# Fitting a minibinder to the helical face of GreA

A glutamate sits in the middle of this site, flanked by small alanines and a leucine. The target is transcription elongation factor GreA from Gammaproteobacteria, and the binder is a helical protein of 66 residues.

Target sequence: MEKNPITQEGFEKLKQTLNKLKTIDRIKIINDIKTAREYGDLKENAEYHAAKEAQYLLEKKIQELENKIINAQIINSSEIHQHNKIYFGSIIELINMHDDKKYKYKIVGEDEADIKNNKISIKSPLARALLQKSEGNIINLELPNGVIKYKIIAIINA

Starting binder: GPLTRRVRRVARKYRRMISRDPRVASRIIRILKTLQRTYYMLGDERMTRIYARLLDAAYEIVEEAA

Folding the sequences together gives this model.
């Protein structure tokens, strides 16, 4: 059975999302189907068919989250924090050495990655280049369109 | 294109339903929002765009009836 690393915070967010889908969204969709059926002629009832599609998608999402929770391995970073190196769960400040732009990322599990909130997957090329590195190290991120050099300016462990 | 024809076909069904019973408009819009949001969360850009356009069409139908 394949286990996927996840932060404690990420695991709690998965559980919170699943609970909302099961206790709020599922019930709302069941009521939407019930209301749509009151029209009759289910074959030509576009409201009913839309509601049934929404139910199908919700149940798929619930199953996906349940599988992510079952396959999750929570990584306790407190033991790892004693090292001056980047590891799973680290928050890193980087500077792009070509344009001096700064970036701040947290290395997290694939199932909790969220680029909008600066959470990069441990499986990403950037995270792989950063793991085990220390402040002051320079890394080369190889992309299809070239190489980007970053300098690690801070490692922030909470 | 193919997305436009699909959207028009479904929107005609909504227009018929809303004309028959205007009370369904808010329910259809609510369900379409759920579909758009869920496809967006699942990363299905094509279906997200289809339901965004269907939402726009539903809002237009409601405005025409107002």
């Amino acid at each position: 059975m394949e286990k996927n690393p996840i932060t404690q915070e990420g695991f709690e967010k998965l559980k919170q999302t699943l609970n909302k889908l099961k206790t709020i969204d599922r019930i709302k969709i069941i009521n939407d189907i019930k209301t749509a059926r009151e029209y009759g002629d289910l074959k030509e009832n576009a409201e009913y068919h839309a509601a049934k599609e929404a139910q199908y998608l919700l149940e798929k999402k619930i199953q996906e989250l349940e599988n992510k929770i079952i396959n999750a391995q929570i990584i306790n970073s407190s033991e790892i924090h004693q090292h001056n190196k980047i590891y799973f769960g680290s928050i890193i400040e980087l500077i792009n050495m070509h344009d001096d732009k700064k970036y701040k990322y947290k290395i997290v599990g694939e199932d909790e990655a969220d680029i909008k909130n600066n959470k990069i997957s441990i499986k990403s090329p950037l995270a792989r280049a950063l793991l085990q590195k220390s402040e002051g190290n320079i890394i080369n991120l190889e992309l299809p369109n070239g190489v980007i050099k970053y300098k690690i300016i801070a490692i922030i462990n909470a | 294109g193919p997305l436009t024809r699909r959207v028009r076909r479904v929107a005609r069904k909504y227009r018929r339903m809303i004309s028959r019973d205007p009370r369904v408009a808010s329910r259809i819009i609510r369900i379409l929002k759920t579909l758009q949001r869920t496809y967006y969360m699942l990363g299905d850009e094509r279906m997200t765009r289809i339901y965004a356009r269907l939402l726009d069409a539903a809002y237009e139908i409601v405005e025409e009836a107002a």

All structures and outcomes here are computed predictions, not laboratory measurements. Mutations are always in the binder, and each mutant is built from and compared with the reference, the best design so far.

## Helix 2 and its neighbours

Binder R27 forms a salt bridge with target E47, I31 rests on target D32, A50 and A51, Y39 hydrogen-bonds to target E53, and L42 grazes target L57. What follows from R27->Y + I31->D + Y39->I + L42->V?

The mutant is predicted to bind far more weakly and has no reliable pose. Removing two polar links while placing an acid beside target D32 may be responsible.

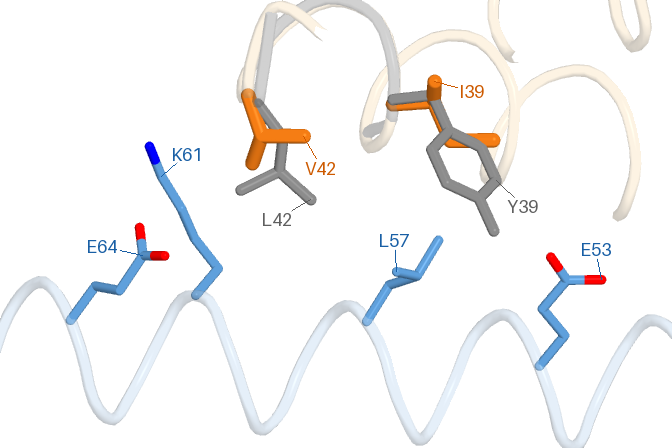
L42->V + Y39->I overlaid on the reference pose near target E53, L57, K61 and E64, with old side chains gray, new ones orange and target residues blue. Dashes in these pictures mark polar contacts in a single prediction; the text goes by what most predictions agree on, which may be fewer bonds.

How does K13->M + I28->T + T38->I + M47->L fare? The first three original residues touch target A46, E47 and L57 respectively, while M47 skims target E53.

It is far inferior by the score. Its placement is uncertain, so contacts cannot explain why.

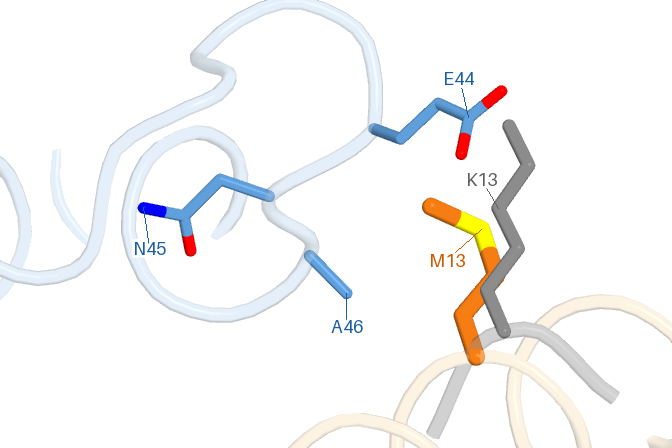
K13->M beside target E44, N45 and A46.

Binder Y39 and Y51 both hydrogen-bond to target E53, loop residue D21 meets GreA's own Y39, and binder L42 lies at the fringe. What does D21->I + Y39->F + L42->M + Y51->W do?

A much weaker binder is expected, with no dependable pose. Positions 39 and 51 stay aromatic but lose their hydroxyls, which plausibly leaves target E53 short of partners.

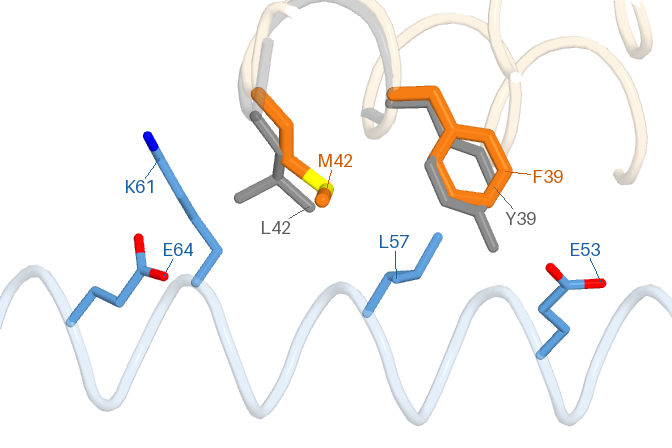
L42->M + Y39->F on the reference pose, near target E53, L57, K61 and E64.

What about I31->V + Y39->I, which shortens the side chain over target A50 and A51 and replaces a tyrosine bonded to target E53?

Predicted binding is far weaker, and no clear pose emerges. Poorer coverage of the alanines, the missing hydroxyl or both could account for it.

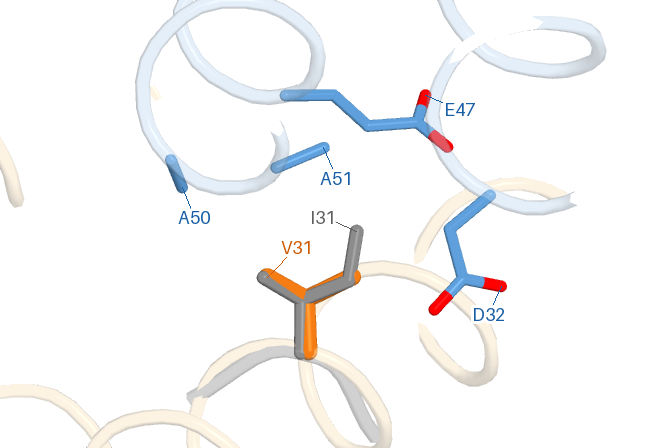
I31->V on the reference pose, near target D32, E47, A50 and A51.

Binder L35 sits against target A50, E53 and A54, while Y40 just reaches target K116. Where does L35->M + Y40->H lead?

By the score, this mutant is far inferior, and it cannot be placed with confidence. Flexible methionine may fit the alanine surface less well, though the histidine could also matter.

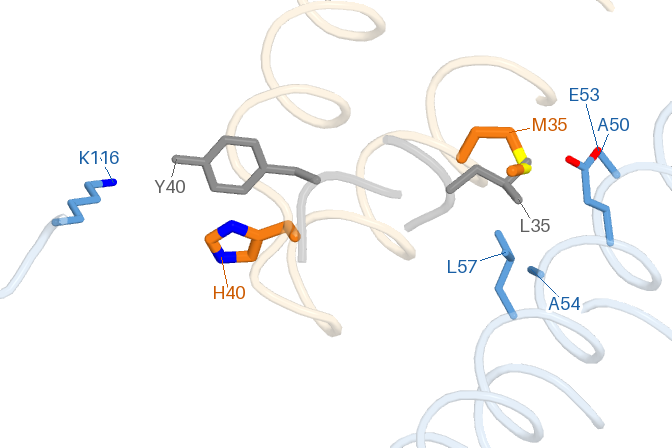
L35->M + Y40->H with target A50, E53, A54, L57 and K116.

Binder Y14 leans on target A46, a helical turn from where binder L35 meets target A50. What happens with Y14->F + L35->I?

This mutant is predicted to bind far more tightly and becomes the reference, carrying both mutations forward. F14 still touches target A46, while I35 keeps target A50, E53 and A54 and adds L57. Binder L42 gains target K60, and binder Y39 lies less closely against target E53 but keeps its hydrogen bond. Isoleucine's branching may suit this shallow surface, or phenylalanine the nonpolar alanine; their effects cannot be separated.

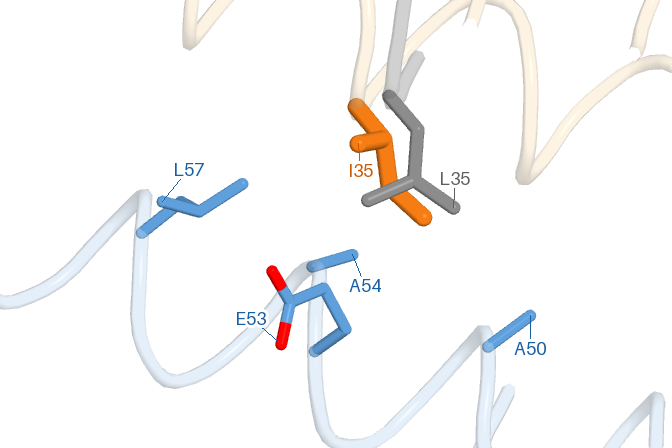
L35->I against target A50, E53, A54 and L57.

## The alanine patch and its charged borders

Binder V24 brushes target E47, R30 pairs with target D32, Y39 bonds to target E53, and L42 lies along target K60 and K61. How does V24->Y + R30->E + Y39->D + L42->R compare?

It is expected to be a much weaker binder and lacks a trustworthy pose. Repulsion is a likely cause, since each new charge would face a like charge on GreA.

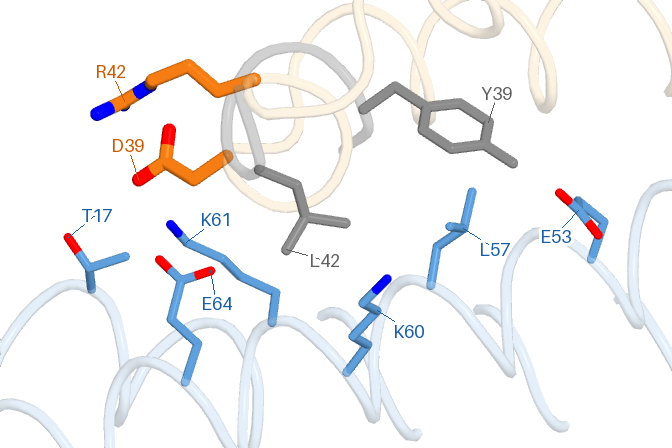
L42->R + Y39->D on the reference pose, near target E53, L57, K60, K61 and E64.

What comes of I31->R + T34->V, given that I31 covers target D32, A50 and A51 and T34 hardly reaches target A54?

The mutant is far inferior by the score, with its pose unresolved. Arginine could in principle pair with target D32, but may be too long and polar for the neighbouring alanines.

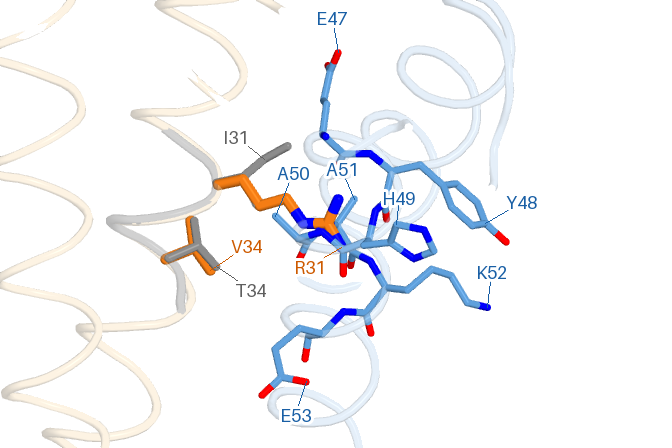
I31->R + T34->V on the reference pose, along target E47 to E53.

Binder F14 touches target A46, R27 pairs with target E47, I35 spans target A50 to L57, and L42 meets target K60 and K61. What is the effect of F14->L + R27->I + I35->L + L42->T?

Binding is predicted to be much weaker, without a convincing pose. Losing the salt bridge and reshaping several nonpolar contacts could each contribute.

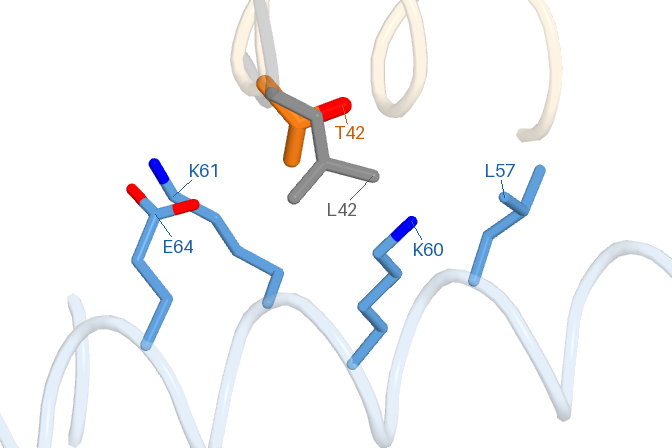
L42->T on the reference pose, near target L57, K60, K61 and E64.

Around the binder's loop, D21 now only grazes target Y39, and V24 target E47. Does D21->L + V24->Y help or hurt?

By the score, it is far inferior. Both new side chains settle against target Y39, so the contacts do not explain the decline.

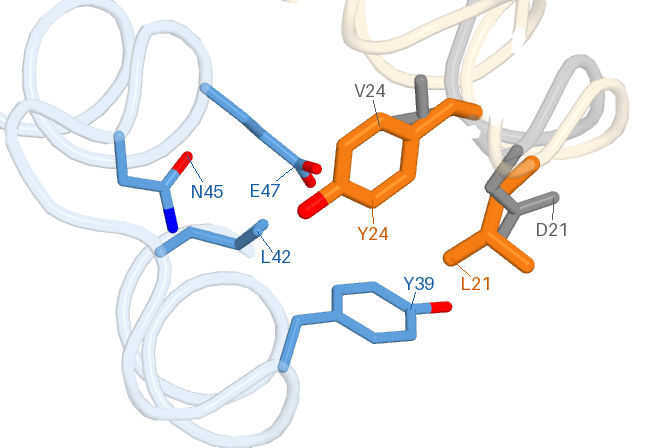
D21->L + V24->Y near target Y39, L42, N45 and E47.

## Along GreA's leucines and lysines

Binder M41 touches target K61 and makes a backbone hydrogen bond to it, R30 pairs with target D32, and I31 and I35 cover GreA's alanines. What does R30->Y + I31->Q + I35->L + M41->I bring?

The prediction is a much weaker binder with no settled pose. The loss of arginine's charge and a polar amide over the alanines are plausible causes.

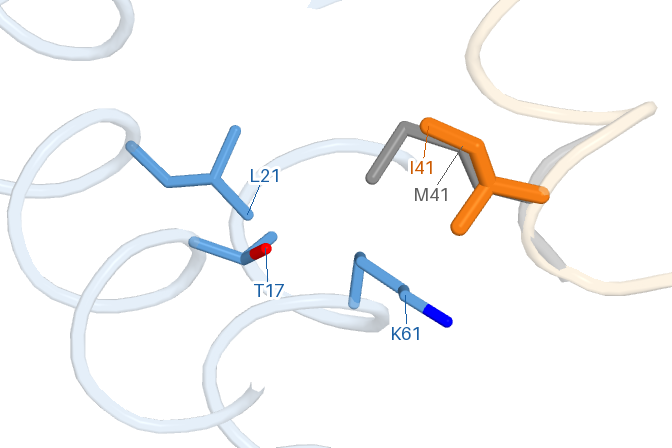
M41->I on the reference pose, near target T17, L21 and K61.

Binder T38 touches target L57, whereas Q36, R37 and D56 make no lasting contact with GreA. How does Q36->H + R37->Q + T38->L + D56->R turn out?

It is expected to be a stronger binder, and all four mutations enter the reference. L38 reaches both target L57 and L58, while the other three still lack steady contacts. A larger nonpolar side chain against two leucines is the natural explanation, although indirect effects from the others remain possible.

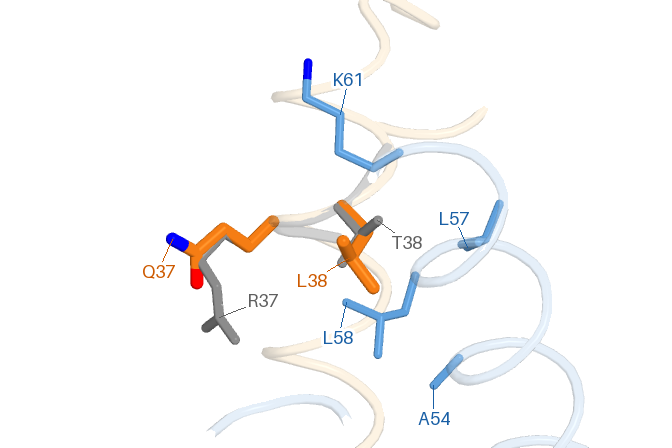
R37->Q + T38->L with target A54, L57, L58 and K61.

With binder L38 on those two leucines and binder Y39 bonded to target E53, what does L38->I + Y39->L do?

The mutant is predicted to bind far more weakly. The binder shifts, neither new residue holds a contact, and its K13, F14 and I28 come away from target A46 and E47. This suggests that the original pair helps position the whole interface.

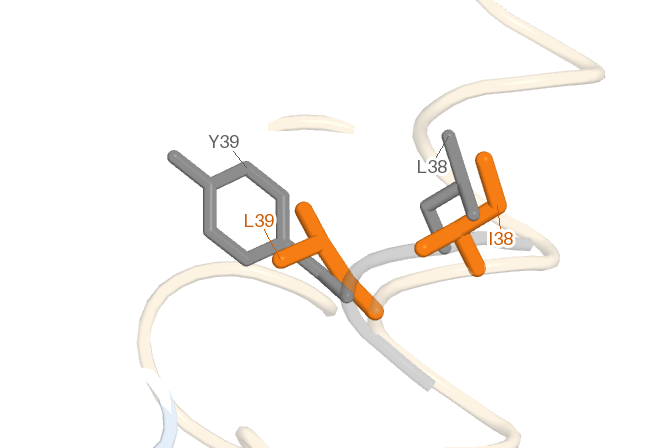
L38->I + Y39->L, with the reference binder overlaid on the mutant's pose and no target residue near enough to draw.

## Between GreA's alanines and the rims of the site

Binder I31 still covers target A50 and A51, and binder Y39 touches target E53 and L57. How about I31->Q + Y39->I?

This pair is far inferior by the score and yields no credible pose. The chemistry seems mismatched twice, with a polar group facing alanines and a hydrocarbon facing glutamate.

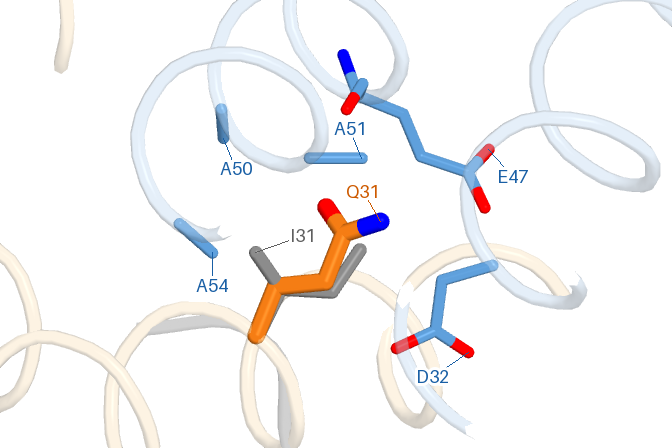
I31->Q on the reference pose, near target D32, E47, A50, A51 and A54.

What if the tyrosine stays, and K13->M + I31->N changes the residue on target A46 along with the one on target D32, A50 and A51?

A much weaker binder is predicted. M13 keeps target A46, but N31 only skims its neighbours. Binder F14 and I28 lose target A46 and E47, though binder L38 gains target A54. Short, polar asparagine probably covers the patch poorly.

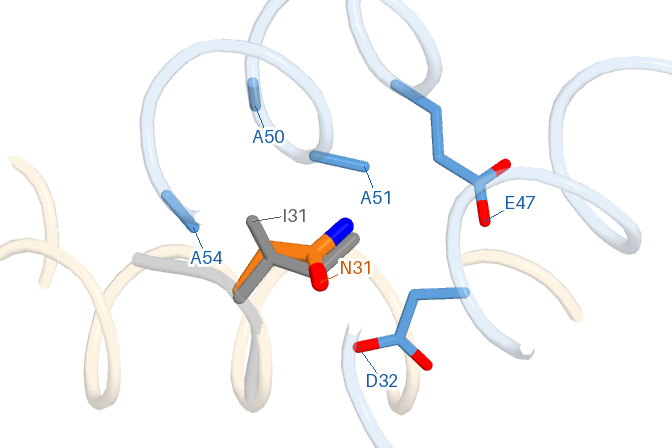
I31->N near target D32, E47, A50, A51 and A54.

Binder I31 lies on GreA's alanines and binder L38 on target L57 and L58. Where does I31->T + L38->I land?

It is expected to bind far more weakly. T31 touches target D32 and hydrogen-bonds to target E47 but leaves the alanines. I38 meets target D25, I29, A54 and L58, while binder I35 and L42 lose target L57 and K60 respectively. The new contacts apparently cannot make up for the lost nonpolar fit.

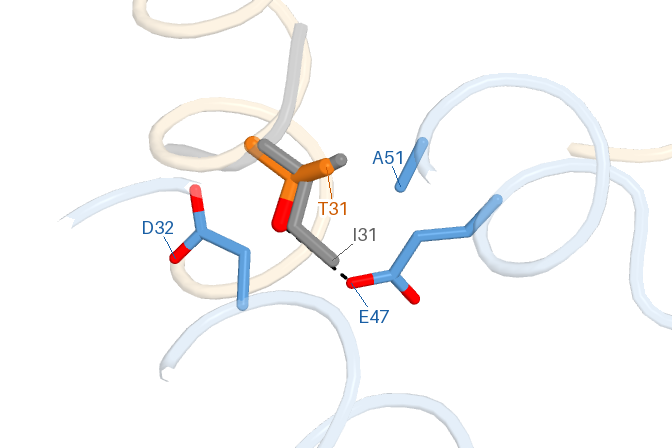
I31->T near target D32, E47 and A51, with the reference binder overlaid on the mutant's pose.

Binder I28 touches target E47, R30 pairs with target D32, and L38 and L42 together cover target L57, L58, K60 and K61. What results from I28->V + R30->Y + L38->V + L42->T?

The mutant is far inferior by the score, and its position on GreA is unclear. Shortening three nonpolar side chains while removing a salt bridge likely leaves too little grip.

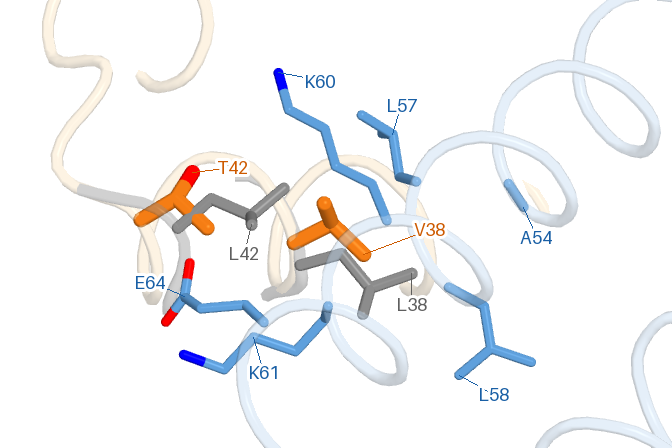
L38->V + L42->T on the reference pose, near target A54, L57, L58, K60, K61 and E64.

Binder K13 and M17 share target A46, M17 also meets target E47, binder Y39 bonds to target E53, and L42 rests on target L57, K60 and K61. How does K13->W + M17->R + Y39->M + L42->E perform?

It is predicted to bind much more weakly. W13 spreads over target Y39 and E44 to E47, bonding to the backbone of E44. R17 and E42 form salt bridges with target E47 and K61 respectively, but E42 also lies near the like charge of target E64. M39 keeps only target L57, both tyrosine bonds to target E53 vanish, and binder M41 loses its backbone bond to target K61. These costs probably outweigh the additions.

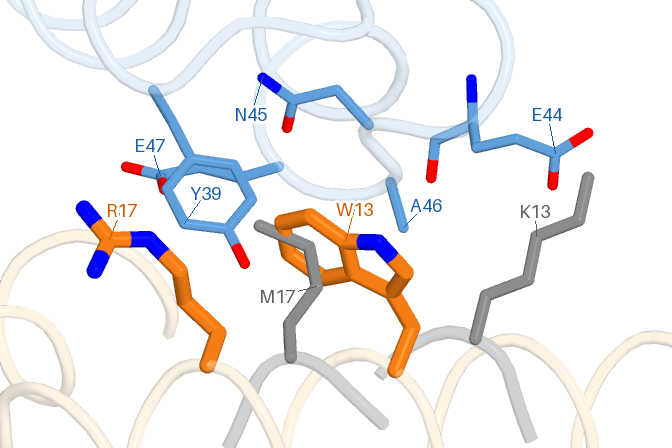
K13->W + M17->R near target Y39, E44, N45, A46 and E47.

## The interface as a whole

The best design carries Y14->F + L35->I + Q36->H + R37->Q + T38->L + D56->R. It is predicted to bind far more tightly than the start, with a confidently modelled interface.

Final binder: GPLTRRVRRVARKFRRMISRDPRVASRIIRILKTIHQLYYMLGDERMTRIYARLLRAAYEIVEEAA

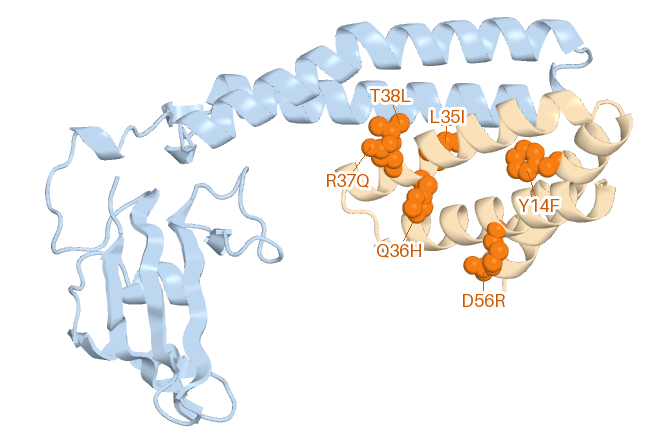
The final complex, with GreA pale blue, the binder pale orange and side chains that differ from the start as orange spheres.

The predictions favor a nonpolar stripe along binder helix 2: isoleucines at 31 and 35 over target A50, A51 and A54, leucine at 38 against target L57 and L58, and M41 and L42 beside target K61. On helix 1, binder K13, F14 and M17 cover target A46. Around these contacts, they favor partners for GreA's acids, with binder R27 and R30 meeting target E47 and D32, and the hydroxyls of binder Y39 and Y51 meeting target E53.

No mutation is tested alone, so advice on single positions is an inference. The predictions disfavor designs with a smaller or polar residue at binder position 31, isoleucine or valine at 38, anything but tyrosine at 39, or like charges facing each other. They favor preserving the central nonpolar fit and its hydrogen bonds over collecting extra contacts at the rim.